Student: The target is a VOC domain-containing protein from Alphaproteobacteria: MPLSDGCNHVTMLTKDLDRFVEFYTRIFDAELRFGELEGDLRHVMIDVGGGFCLHPFELPTQDAHAEGLPDIFQRGHIDHFALDFVDAEDFETARRRLFEAGATTGQVRDFGVIKVLSFTDPDHMECEIALWKEGKPLTMAQSTVEPYNAG

The starting minibinder is: MFNAELANKIIELIEERYFESIKAAGKEYTEAKELVLDRIKHFVVAFVNYELADGATLEEIKKDLRKIGKKNELKFMDEDFLDELMEIVENL

Tutor: All the structures and changes in binding here are predictions, not measurements.

Student: What does F2I/E51D do to the binder? F2 rests on the target's G102, and E51 grazes its H124.

Tutor: By the model, the candidate is about as likely to bind as the start, which remains the incumbent. Neither new residue keeps a steady contact, so the old contacts seem to matter little.

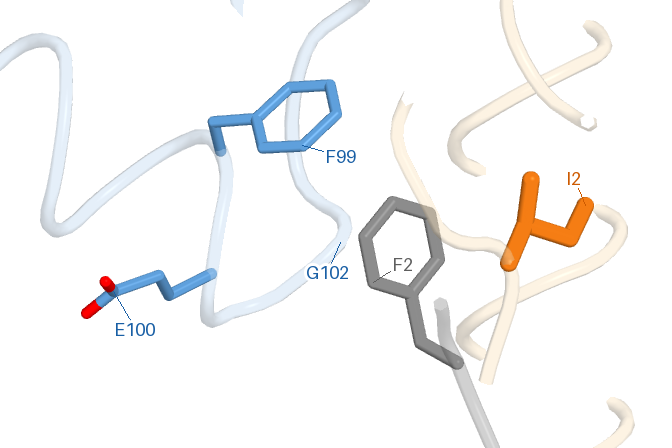
F2I near the target's F99, E100 and G102, with the old side chain gray, the new one orange and target residues blue. Only one of the repeated predictions is pictured each time, with dashes for its possible hydrogen bonds; only those that persist from model to model count as bonds in the text.

Student: And A46T, in the binder's second helix? A46 lies against the target's A103.

Tutor: The model finds it more likely to bind, making it the incumbent. T46 keeps A103, reaches T104 and hydrogen-bonds to the target's T120. Threonine probably suits this spot by adding both modest bulk and a hydroxyl.

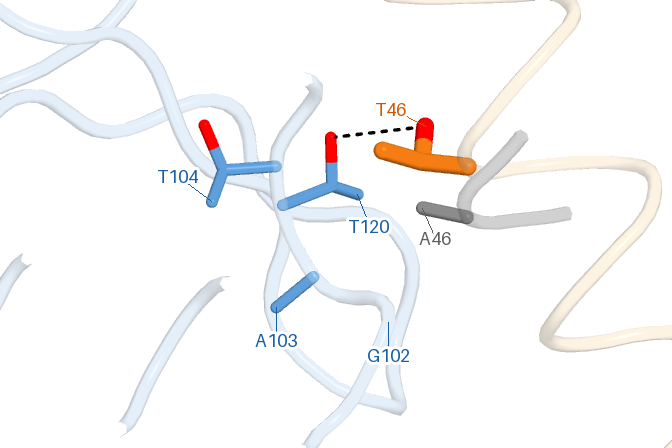
A46T beside the target's A103, T104 and T120.

Student: What about E34L? E34 forms a salt bridge with the target's R109 and touches M140.

Tutor: The predicted chance of binding hardly moves, so the incumbent stays. L34 lies against the target's M140 and A141, perhaps making up in nonpolar contact for the lost charge pair.

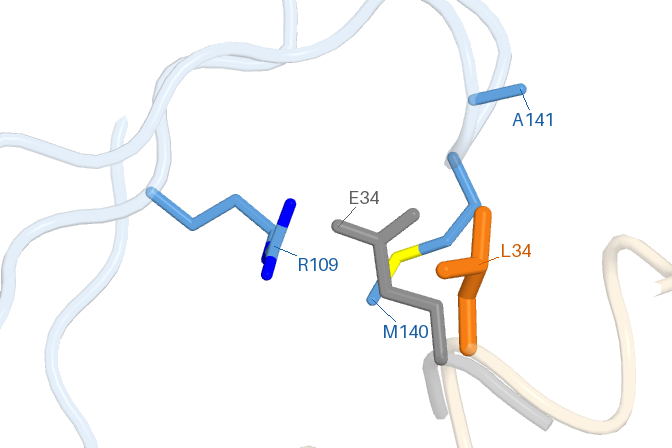
E34L with the target's R109, M140 and A141.

Student: Take L35Y/V36F/Y50N. L35 meets the target's M140 and V36 its F73. Y50 spreads over A103, T120, D121, P122 and H124, hydrogen-bonding to T120's backbone.

Tutor: This is far less likely to bind, by the model, and is dropped. No reliable bound arrangement emerges. Losing the broad tyrosine ring or crowding in two aromatics could each be responsible.

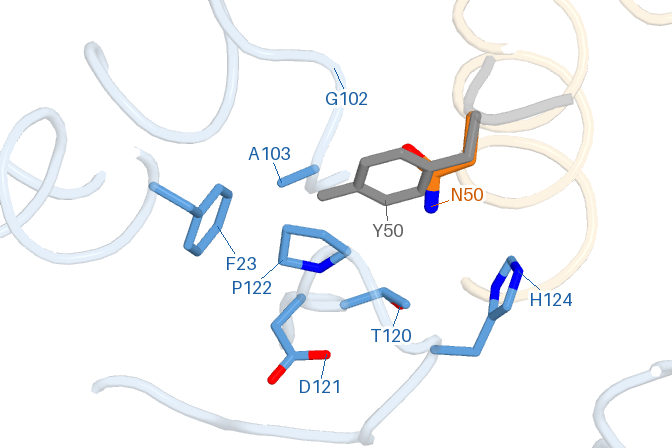
Y50N near the target's A103, T120, P122 and H124.

Student: How does R39I fare? R39 pairs with the target's D79, touches F73 and hydrogen-bonds to I72's backbone.

Tutor: Binding becomes far less likely in the model, so R39 stays. Isoleucine keeps only the F73 contact. With no other substitution involved, this suggests the site needs a long, positively charged side chain.

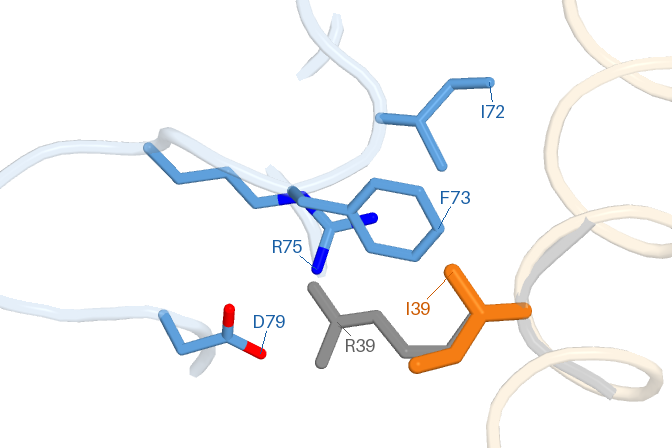
R39I among the target's I72, F73, R75 and D79.

Student: And K41A/E51D? K41 hydrogen-bonds to the target's Q107, while E51 skims H124.

Tutor: The model rates it less likely to bind than the incumbent. A41 only brushes the target's T105, and D51 has no steady partner. E51D appeared earlier in a neutral candidate, so suspicion falls on the lost Q107 bond.

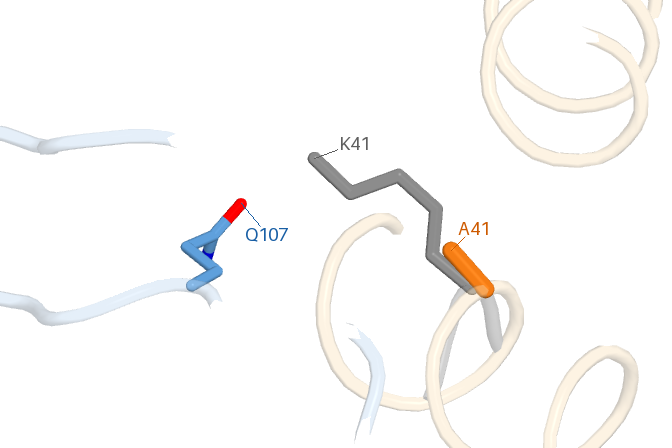
K41A beside the target's Q107.

Student: What of A4V/D38P/V45Y? A4 touches the target's F99 and V45 its T105; D38 bonds to Q107 and pairs with R109.

Tutor: It is less likely to bind, by the model, and is set aside. V4 adds the target's Y148 and Y45 adds T104, but P38 loses both polar links. Proline may also distort the helix, though its share of the loss is unknown.

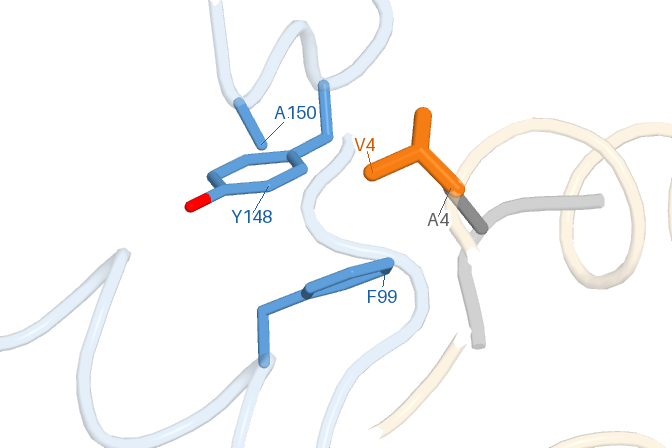
A4V near the target's F99, Y148 and A150.

Student: Consider D38S/F43N/E51K. D38 holds the target's Q107 and R109, F43 covers P70, D71 and I72, and E51 grazes H124.

Tutor: The prediction makes this less likely to bind, leaving the incumbent in place. S38 hardly reaches R109, N43 keeps P70 and I72, and K51 finds no steady contact. The binder's T46 also loses its bond to T120. Removing D38's charge is one plausible cause.

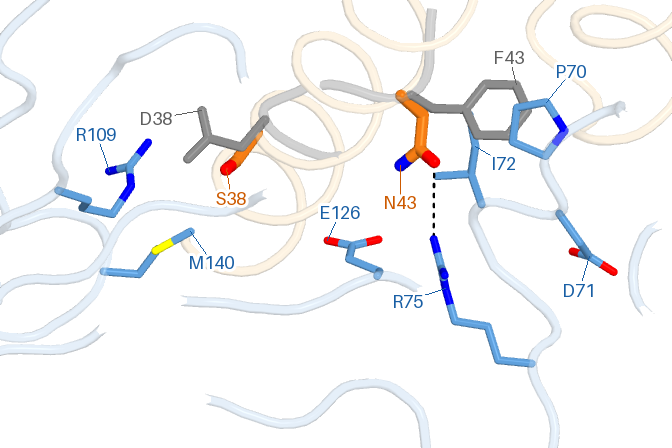
F43N and D38S with the target's P70, I72 and R109.

Student: What happens with F47M/N49G? F47 sits against the target's P70 and H124, and N49 hydrogen-bonds to the backbone of A101 and G102.

Tutor: By the model, it is far less likely to bind, so neither is kept. M47 has no steady contact and G49 only skims G102. Both attachments fade, and flexible glycine may loosen the helix too.

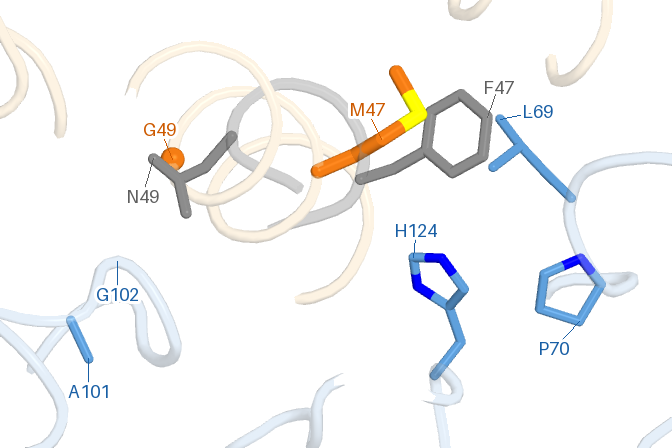
N49G and F47M near the target's P70, A101, G102 and H124.

Student: And V36L/Y50L/I68M? V36 touches the target's F73, Y50 covers the patch around T120, and I68, in the third helix, meets I72.

Tutor: The modelled likelihood of binding falls sharply, and the candidate is discarded. Again no dependable complex emerges. Both such cases replace V36 and Y50; tyrosine's extensive contacts make it the stronger suspect, but neither is isolated.

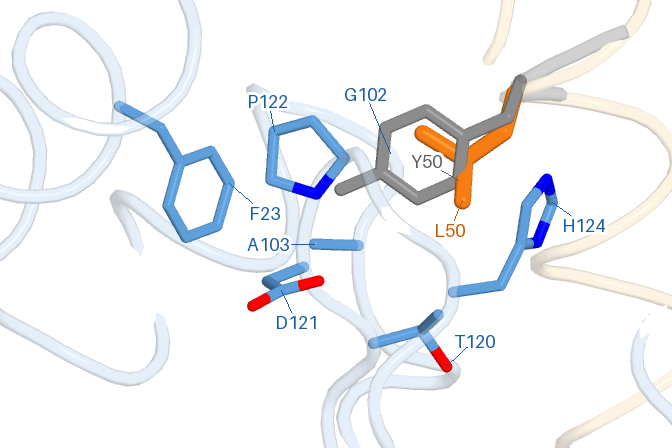
Y50L near the target's A103, T120, P122 and H124.

Student: How about F2W/F43H/E51D? F2 contacts the target's F99 and G102, F43 spans P70 to I72, and E51 brushes H124.

Tutor: The model judges it far less likely to bind, and the incumbent stands. Yet W2 gains a hydrogen bond to F99's backbone, and H43 bonds to the target's R75 and E126. D51 has no steady partner, and the binder's K71 loses its salt bridge to the target's D71. These contacts don't readily explain so large a drop.

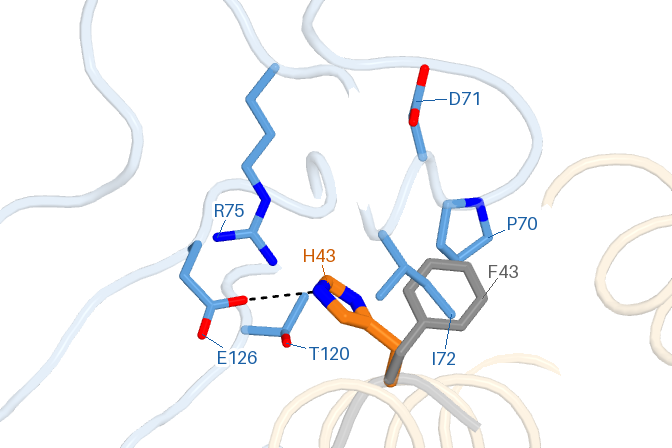
F43H among the target's P70, I72, R75 and E126.

Student: What does R39K/H42L give? R39 engages the target's I72, F73 and D79. H42 lies on the strand residues S118 and F119 and hydrogen-bonds to T120 and E126.

Tutor: A design more likely to bind, by the model, which becomes the incumbent. K39 pairs with both D79 and E126, despite the target's positive R75 nearby. L42 fits against S118, F119, T120 and E126. Lysine preserves the charge that isoleucine lacked, and leucine may cover the strands better, but they share the credit.

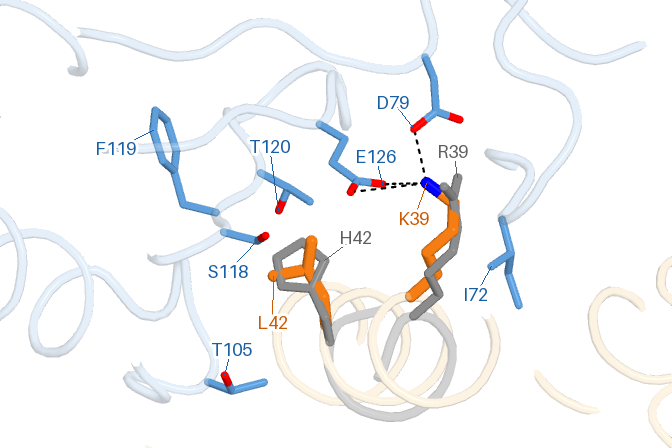
H42L and R39K with the target's D79, S118, F119, T120 and E126.

Student: And E31S/L42D/F47M? E31 touches the target's M140 and A141 and hydrogen-bonds to T139 and A141's backbone. L42 covers the strands, and F47 meets P70.

Tutor: The candidate is predicted to be far less likely to bind and goes no further. S31 keeps only M140, and M47 just grazes H124. D42 bonds to the target's T105 but sits near its negative E126, so repulsion probably adds to the lost packing.

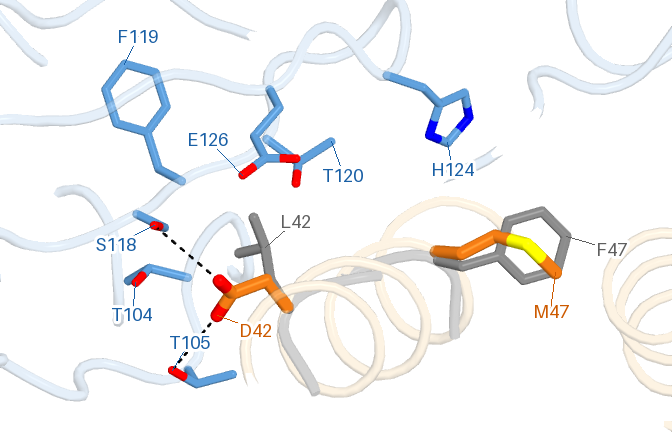
L42D and F47M near the target's T105, F119, H124 and E126.

Student: What about A4L/A7V/F43T? In the first helix, A4 touches the target's F99 and Y148, and A7 its F99. F43 rests on P70 and I72.

Tutor: It is more likely to bind, by the model, and takes over as incumbent. L4 and T43 keep those partners, while V7 adds T105. Larger nonpolar side chains may fit around F99 more snugly. Position 43 can evidently manage without a ring, though its own contribution is unresolved.

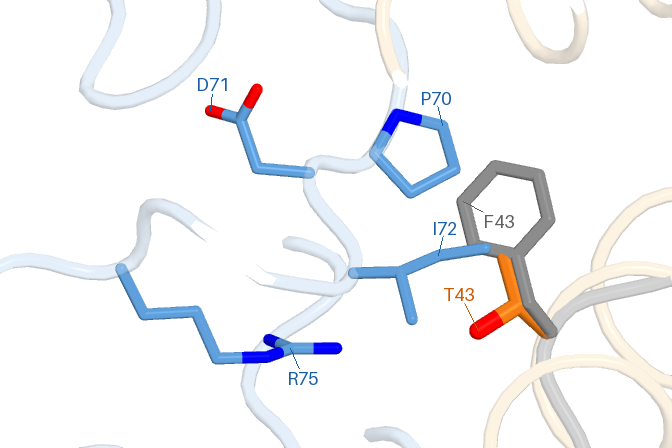
F43T beside the target's P70, D71 and I72.

Student: And M1H/K63S? Neither binder residue has a steady target contact.

Tutor: The model finds it about equally likely to bind, so the incumbent remains. H1 and S63 make no lasting contact either, which probably explains the indifference.

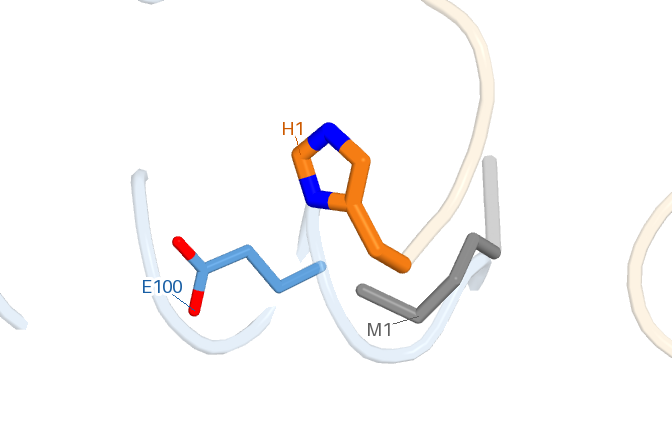
M1H near the target's E100.

Student: What comes of F2L/D64S? F2 lies along the target's E100, A101 and G102, and D64 touches its L69.

Tutor: Binding is more likely, by the model, and both substitutions enter the incumbent. L2 only brushes F99, and S64 only L69, so their own contacts don't explain the gain. The second helix may seat better, since T46 now also presses on the target's T120 and Y50 regains P122.

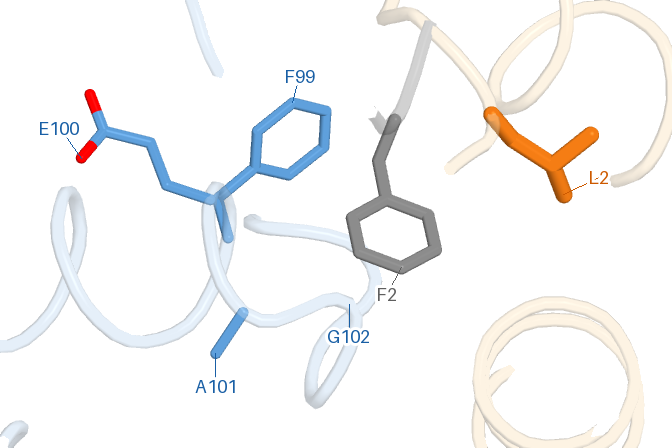
F2L near the target's F99, E100, A101 and G102.

Student: Which design is best overall?

Tutor: That one, carrying F2L/A4L/A7V/R39K/H42L/F43T/A46T/D64S. The model gives it a confident interface and finds it far more likely to bind than the start: MLNLELVNKIIELIEERYFESIKAAGKEYTEAKELVLDKIKLTVVTFVNYELADGATLEEIKKSLRKIGKKNELKFMDEDFLDELMEIVENL

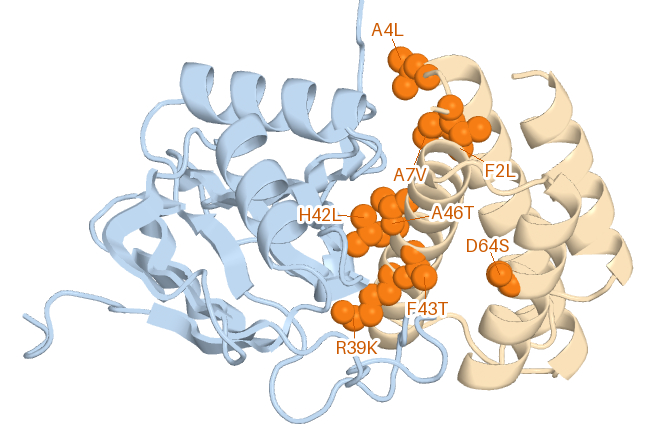
The final complex, with the target pale blue, the binder pale orange and side chains that differ from the start as orange spheres.

Student: So what does this target want from a binder?

Tutor: The predictions favor an interface carried by the binder's second helix. The clearest evidence, from single substitutions, supports a positive side chain at 39, facing the target's D79 and E126, and threonine at 46, bonding to T120.

Combined substitutions suggest leucine at 42 on the strands, phenylalanine at 47 against P70, tyrosine at 50 over T120 to P122, and medium nonpolar residues at 4 and 7 beside F99. They also favor keeping the binder's D38, K41 and N49 for polar links to the target's R109, Q107 and G102. Position 34 accepts glutamate or leucine, and 43 accepts threonine.

The predictions argue against a nonpolar residue at 39 and, less conclusively, against an acid at 42, proline or glycine within this helix, and replacing the rings at 47 and 50.